The target is the InlB B-repeat-containing protein from Listeria.

Target sequence: FSGTVTQPLTEAYTAVFDVDGKQTSVTVGANELIKEPTAPTKAGYTFKGWYDAKTGGTKWDFATGKMPAGNITLYAQFTKN

Starting antibody Fv, numbered sequentially along each chain: VH: QVQLQETGGGLVQPGASMKLSCKASGFTYTNASSYWVRQRPGQGLEWVAWIQMDDGETDYNDKVKGRATITRDTSSNTAYLQMSSLTSEDTAVYYCARKYHTNYYWGQGTTVTVSS VL: DIVLTQTPLTLPVSPGQRATISCRASQSLLDYVQNYLQWYQQKPGQPPKLLVYWASNLASGVPARFSGSGSGTDFTLTIHPVEPEDFATYFCQQTLLLPWTFGGGTKLEIK

Modelled complex:
Amino acid sequence: FSGTVTQPLTEAYTAVFDVDGKQTSVTVGANELIKEPTAPTKAGYTFKGWYDAKTGGTKWDFATGKMPAGNITLYAQFTKN
Amino acid sequence: QVQLQETGGGLVQPGASMKLSCKASGFTYTNASSYWVRQRPGQGLEWVAWIQMDDGETDYNDKVKGRATITRDTSSNTAYLQMSSLTSEDTAVYYCARKYHTNYYWGQGTTVTVSS
Amino acid sequence: DIVLTQTPLTLPVSPGQRATISCRASQSLLDYVQNYLQWYQQKPGQPPKLLVYWASNLASGVPARFSGSGSGTDFTLTIHPVEPEDFATYFCQQTLLLPWTFGGGTKLEIK
Repeated sequence: FSGTVTQPLTEAYTAVFDVDGKQTSVTVGANELIKEPTAPTKAGYTFKGWYDAKTGGTKWDFATGKMPAGNITLYAQFTKN
Repeated sequence: QVQLQETGGGLVQPGASMKLSCKASGFTYTNASSYWVRQRPGQGLEWVAWIQMDDGETDYNDKVKGRATITRDTSSNTAYLQMSSLTSEDTAVYYCARKYHTNYYWGQGTTVTVSS
Repeated sequence: DIVLTQTPLTLPVSPGQRATISCRASQSLLDYVQNYLQWYQQKPGQPPKLLVYWASNLASGVPARFSGSGSGTDFTLTIHPVEPEDFATYFCQQTLLLPWTFGGGTKLEIK
């Protein structure tokens, strides 16, 4: 079965990147990969990654993690040096 | 298919220790998080402990702090919960759960009965 | 700790009707754009089954008759139409802050 495939109108949602309460955001289509932003720095700390909670939570794997059909906040977490 | 299997439940005496295991199959991601959640007879769900599989960071419900230890072995894709000084309040079905992005996986549960 | 209060404790409904289950949080679960609230179904002798994550996202394989709504402190799970296999206990869960907590449950019963 062959035919012209028109890209469907994809719902888009907000991905928020929170670094100690300072937030930036991007719009990402549902089911698209989220592009990892530039890793933040914090003097005296090592960046651990982006997590779906301020404490604990689950680390986001940007190589495989697809945007849900809804908004998301990803929190930078750090380990003290 | 992802499957989680808890083992290590059974009948234990008050004051004893237990060690529960949660082996995941069909799941190879090392940056998932693992949880233990318990359910006392006829009651709701209570989070017990959490571990980040890649770096081993942990946290615990205050009710079990000091007598619970959650660990993991990434090579065997297994998380463990060890608890000491068990009382009848620890009698429950213990579920392990694993989360990767928006995917939540639950095991079938293992029953721990603490009886005097 | 964040307390989740579910109402009603027991909800009798007939198949084909709408069931509405409420979960109220002791503090807002909205962090900027995301509500950290899940809904689970549990049948006797079985583990919890995820239905809805982040307030309104339907989990994979969950029928469209389930829907989640709400924001902040007030959340709703709606089942319409109720099917015979839906009679079970439903729990909400928050994952905004440790310790993660669950609601006390709502038992959906045949009327």

Every structure and outcome here is a computational prediction, with nothing measured experimentally.

With light Asp31Glu in CDR-L1, binding holds steady, per the model. Both acids form a salt bridge with target Lys54 and hydrogen-bond and pack with target Tyr75, so the extra methylene seems easily accommodated. The starting design remains the parent, the best design so far, on which each candidate is built.

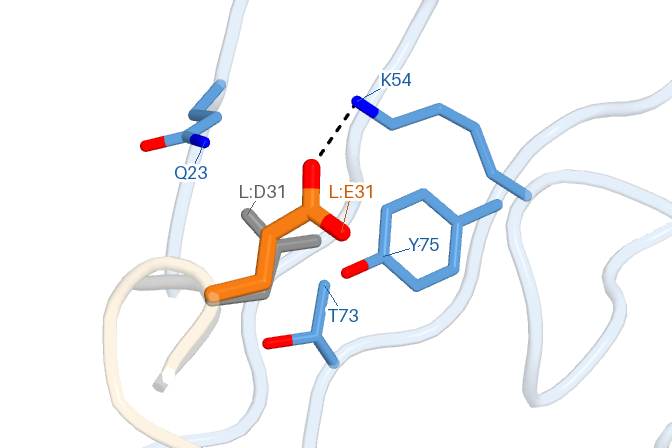
Light Asp31Glu near target Lys54 and Tyr75, with the old side chain gray, the new one orange and target residues blue. These views use one predicted model apiece and draw its polar contacts as dashes; the discussion ignores those that don't recur across predictions.

The light Gln34Glu candidate's predicted engagement with the target fades. The parent's CDR-L1 glutamine hydrogen-bonds to the backbone of target Asn71, while the candidate cannot be placed reliably. Glutamate's side chain cannot donate that kind of bond and adds a charge, either of which could hurt.

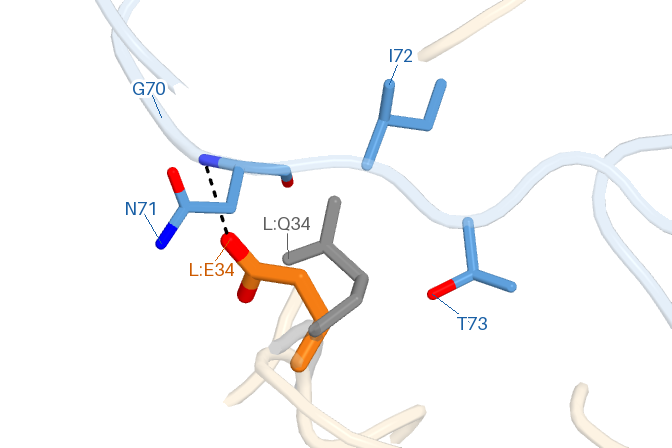
Light Gln34Glu beside target Asn71, Ile72 and Thr73.

It seems from the model that heavy His101Asp binds less strongly than the parent. This CDR-H3 histidine rests against target Trp60, Asp61, Thr64 and Gly65 and hydrogen-bonds to the Asp61 backbone. The new geometry is uncertain, but repulsion between the two aspartates is a reasonable guess.

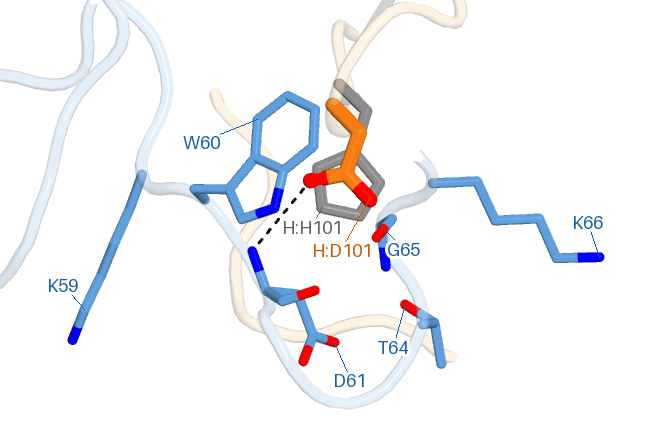
Heavy His101Asp among target Trp60, Asp61, Thr64 and Gly65.

If we introduce light Asp31Met, Trp54Ile and Trp100Gln, we can expect steady binding. Met31 gives up the salt bridge to target Lys54 and the hydrogen bond to target Tyr75. In CDR-L2, Ile54 meets target Pro68 instead of Ile72, while CDR-L3 loses only a glancing contact with target Gly57. Heavy Thr102 also reaches target Pro68, so gains may be masking losses.

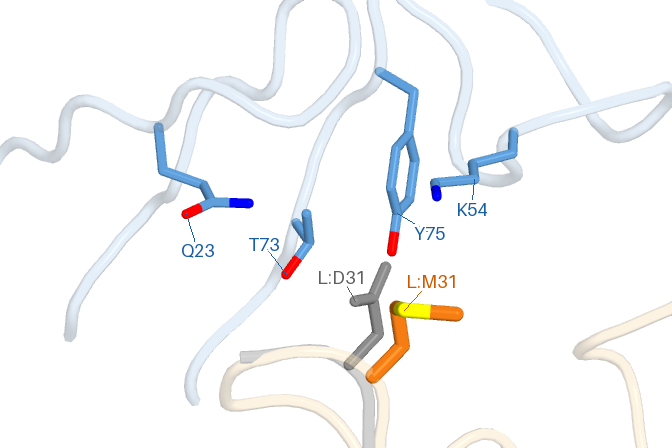
Light Asp31Met with target Lys54, Thr73 and Tyr75.

The computed affinity of heavy Trp50Gln, Gln52His and Lys99His together comes out behind the parent's. In the parent's CDR-H2, Trp50 lies against target Gly56, Gln52 lies against target Tyr51, and both hydrogen-bond to the target Gly57 backbone. Lys99 in CDR-H3 forms a salt bridge with target Asp52. All of this is at risk, but the new structure is unclear and no single swap can be blamed.

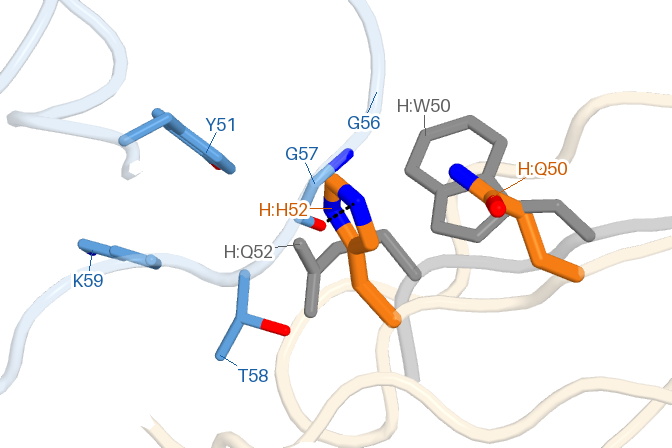
Heavy Trp50Gln and Gln52His near target Tyr51, Gly56 and Gly57.

Here heavy Ser33Gly, in CDR-H1, is examined, and predicted binding is essentially unaffected. Removing the hydroxyl costs a hydrogen bond to target Thr58, and heavy His101 slips away from target Thr64. A new backbone hydrogen bond between heavy Lys99 and target Thr58, plus contact between light Leu98 and target Thr55, may compensate.

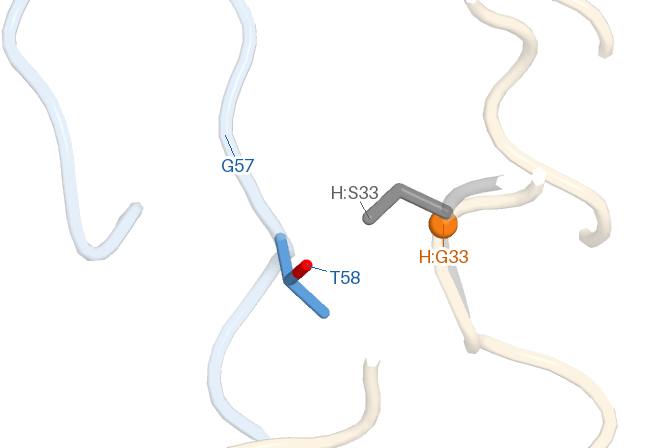
Heavy Ser33Gly beside target Gly57 and Thr58.

With heavy Gln52Tyr, binding drops, per the model. Glutamine fits against target Tyr51 while bonding to the target Gly57 backbone. A bulky, rigid ring may be unable to do both, though there is no dependable structure to check.

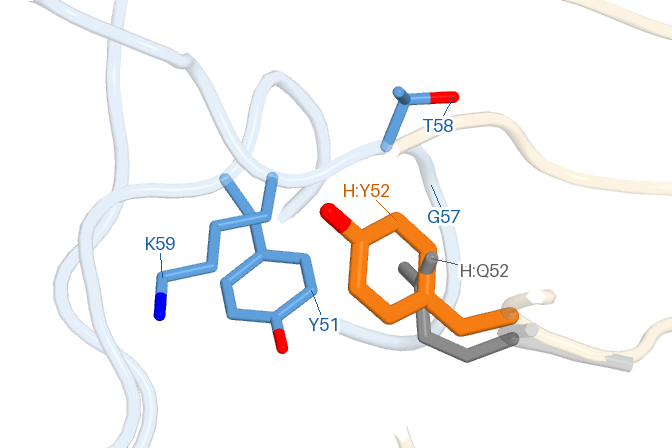
Heavy Gln52Tyr near target Tyr51, Gly57 and Lys59.

The heavy Tyr100His candidate's engagement is expected to remain steady. The CDR-H3 tyrosine hydrogen-bonds to target Asp61 and Thr64, which the shorter histidine only grazes here. Light Tyr32 gains a hydrogen bond to target Gln23, possibly offsetting the loss. The parent is still the starting design.

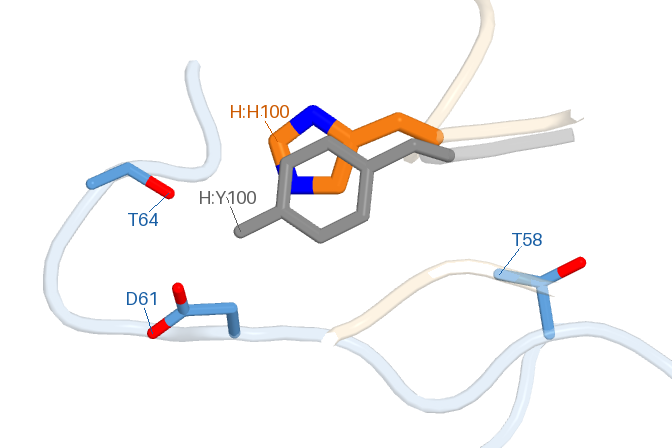
Heavy Tyr100His with target Thr58, Asp61 and Thr64.

Combining light Asp31Glu, Gln34Met and Trp54His seems, in the model, to give binding about as strong as the parent's. Glu31 keeps its links to target Lys54 and Tyr75. Met34 trades the bond to the target Asn71 backbone for packing against target Ile72, which His54 now hardly reaches. Methionine may be covering for the lost tryptophan.

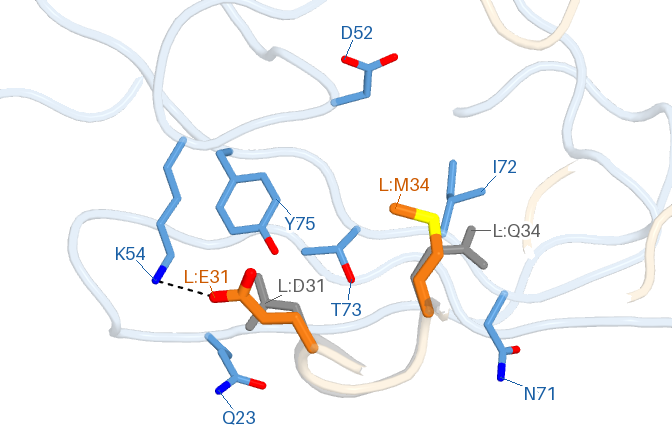
Light Asp31Glu and Gln34Met near target Lys54, Asn71, Ile72 and Tyr75.

If we introduce heavy Ser33Arg, heavy His101Gly and light Tyr32Ser, the prediction is much looser binding. The swaps remove, respectively, the hydroxyl bonded to target Thr58, the ring beside target Trp60, and the ring against target Val16 and Gln23. Crowding by arginine or a floppier CDR-H3 could contribute, but no trustworthy arrangement emerges and the effects cannot be separated.

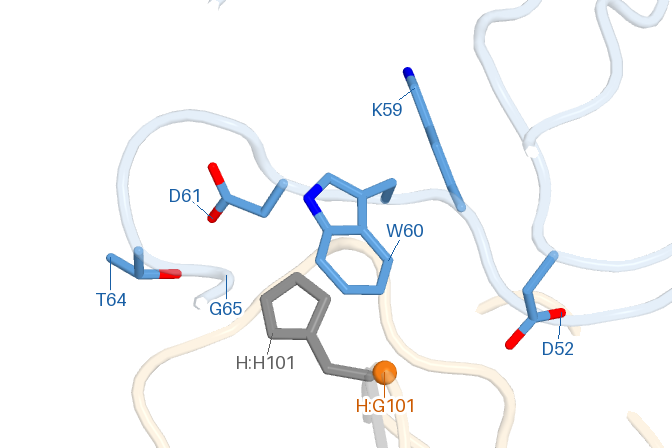
Heavy His101Gly among target Trp60, Asp61, Thr64 and Gly65.

The predicted affinity of heavy His101Asn comes out far ahead, and this candidate becomes the parent. Asparagine keeps histidine's contact with target Trp60 and its bond to the target Asp61 backbone, and it turns simple packing against target Thr64 into a hydrogen bond. Neighboring heavy Thr102 now reaches target Trp60 too. Since the similarly sized aspartate does worse than histidine, the site probably rewards a neutral, hydrogen-bonding amide more than small size alone.

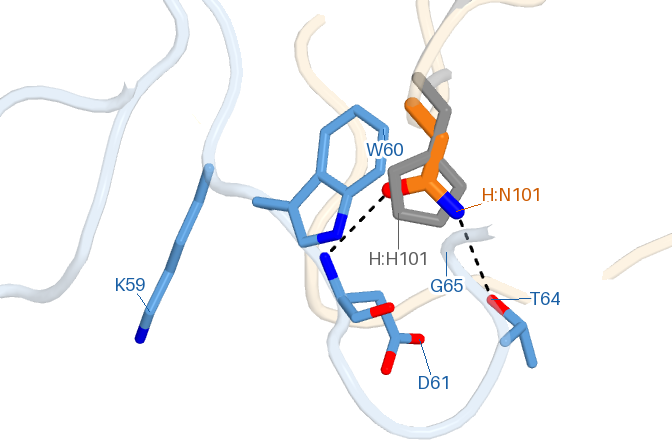
Heavy His101Asn beside target Trp60, Asp61 and Thr64.

Here the swap is light Leu98Arg in CDR-L3, and modelled binding is about the same. Leucine only brushes target Gly56, and arginine does little more with target Thr55 and Gly56, forming no salt bridge. Heavy Gln52 regains a bond to the target Gly57 backbone without evident benefit.

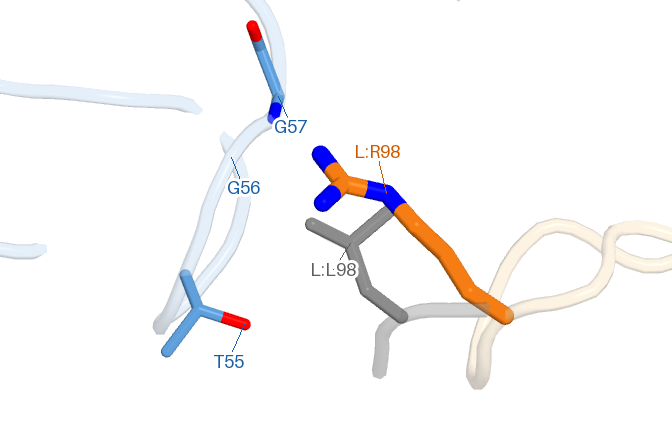
Light Leu98Arg near target Thr55, Gly56 and Gly57.

With light Leu98Val, binding holds level, per the model. The shorter valine loses even leucine's faint contact with target Gly56. Taken with the arginine result, this suggests the position contributes little, and leucine stays.

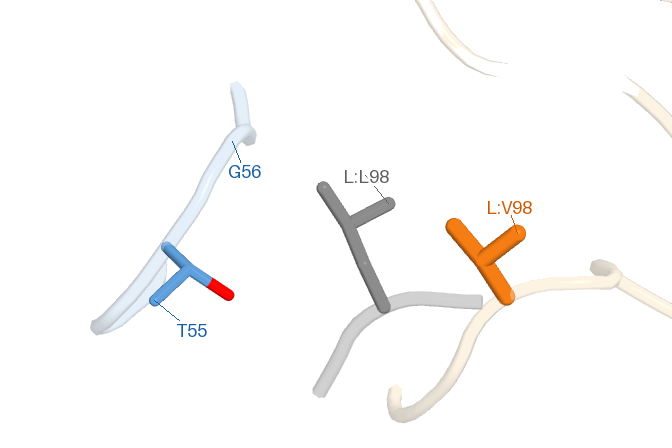
Light Leu98Val with target Thr55 and Gly56.

The light Tyr32Leu candidate's predicted engagement intensifies, making it the new parent. Tyrosine in CDR-L1 sits against target Val16 and Gln23, whereas leucine settles against target Asp18, Gln23 and Tyr75. Hydrogen bonds also appear from light Gln34 to the target Thr73 backbone and from heavy Gln52 to the target Gly57 backbone. A smaller side chain may let the loop seat better against these strands.

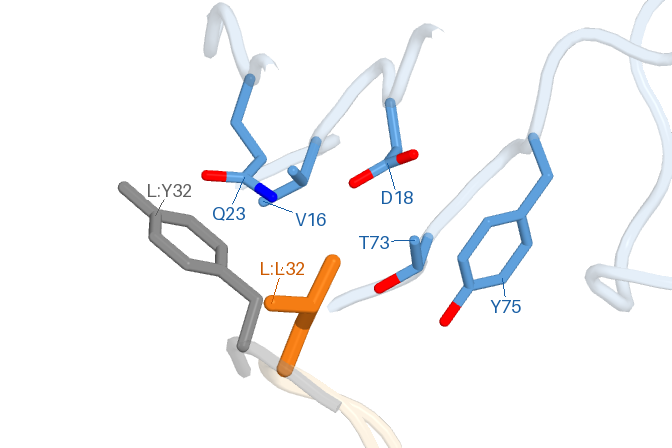
Light Tyr32Leu among target Val16, Asp18, Gln23 and Tyr75.

Light Asn57Trp appears, by prediction, to bind less strongly than the parent. The CDR-L2 asparagine hydrogen-bonds to the target Ala69 backbone, while tryptophan just lies against target Ala69 and Gly70. Light Tyr53 also loses contact with target Pro68, and heavy Gln52 loses its bond to target Gly57. The added bulk may disturb the fit more than it helps.

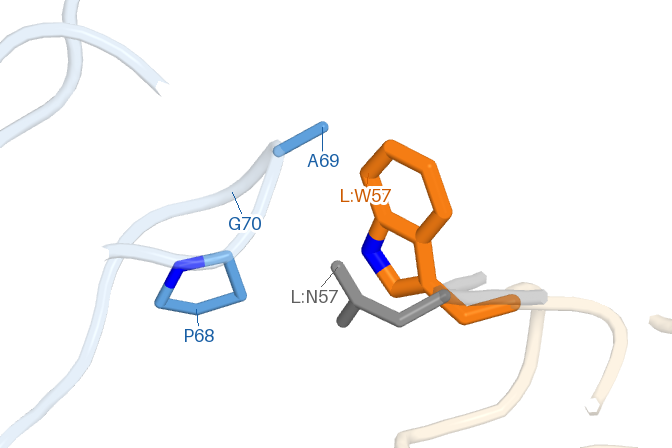
Light Asn57Trp beside target Pro68, Ala69 and Gly70.

If we introduce heavy Asn31Lys, heavy Tyr100His and light Asp31Glu, we can expect tighter binding, and all three carry forward. Lys31 in CDR-H1 gives up a hydrogen bond to target Asp61 but packs against both that residue and target Lys59. His100 this time keeps tyrosine's bonds to target Asp61 and Thr64. Light Glu31 forms a salt bridge with target Lys54, where this parent's aspartate only bonds to target Tyr75.

Elsewhere, heavy Tyr29 meets target Thr64, heavy Asp54 packs against target Lys59, and heavy Gln52 moves its bond from the backbone of target Gly57 to that of Lys59. Light Asn57 loses its bond to target Ala69. It is tempting to credit the lysine, since the other swaps are neutral alone, but those comparisons use an earlier parent, so the gain belongs to the combination.

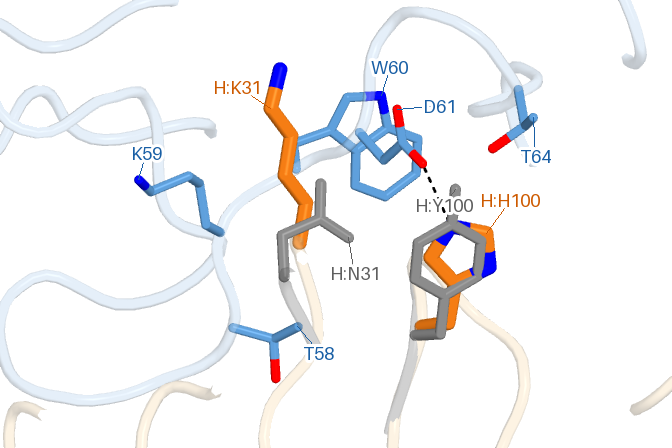
Heavy Asn31Lys and Tyr100His near target Lys59, Asp61 and Thr64.

The computed affinity of light Leu32Ser comes out even with the parent's, so leucine stays. Serine replaces packing against target Gln23 and Tyr75 with hydrogen bonds to target Gln23 and Thr73, and light Gln34 adds a bond to that threonine. Polar contacts apparently substitute for hydrophobic ones here.

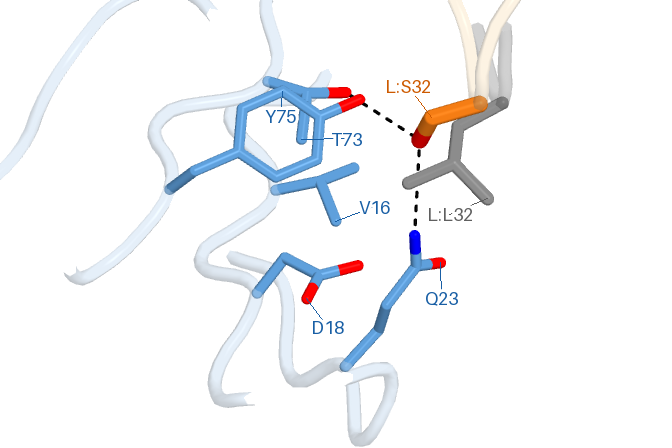
Light Leu32Ser with target Gln23, Thr73 and Tyr75.

The best design overall carries heavy Asn31Lys, Tyr100His and His101Asn with light Asp31Glu and Tyr32Leu. It is predicted to bind far better than the start, with a confidently modelled interface.

Final sequence: VH: QVQLQETGGGLVQPGASMKLSCKASGFTYTKASSYWVRQRPGQGLEWVAWIQMDDGETDYNDKVKGRATITRDTSSNTAYLQMSSLTSEDTAVYYCARKHNTNYYWGQGTTVTVSS VL: DIVLTQTPLTLPVSPGQRATISCRASQSLLELVQNYLQWYQQKPGQPPKLLVYWASNLASGVPARFSGSGSGTDFTLTIHPVEPEDFATYFCQQTLLLPWTFGGGTKLEIK

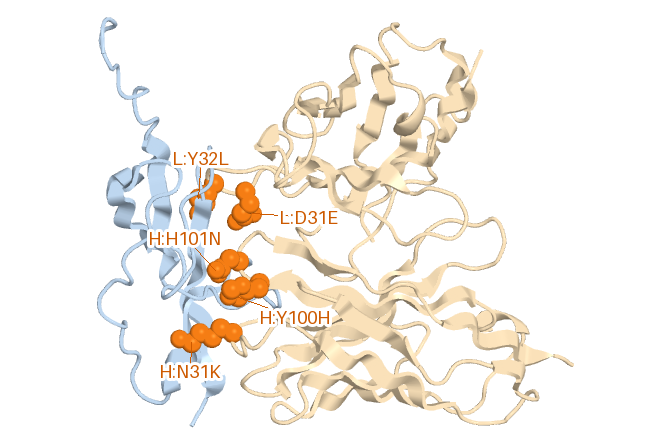
The whole final complex, with the target pale blue, the binder pale orange and side chains that differ from the start as orange spheres.

For this target, the predictions favor hydrogen bonding to its loops, above all a compact, neutral asparagine at heavy 101 against target Trp60, Asp61 and Thr64. Tyrosine or histidine serves at heavy 100, and lysine at heavy 31 is supported only in combination. They also favor keeping heavy Trp50 and Gln52 along the target backbone from Gly57 to Lys59. The best design pairs heavy Lys99 with target Asp52, and heavy Asp54, heavy Glu57 and light Glu31 with target Lys59, Lys48 and Lys54 respectively, though no candidate isolates the value of these salt bridges.

On the light chain, the predictions favor leucine or serine at 32, facing target Gln23, and a neutral side chain at 34, near target Ile72, while 98 is permissive. They argue against acids at heavy 101 and light 34, and against large aromatic rings at heavy 52 and light 57.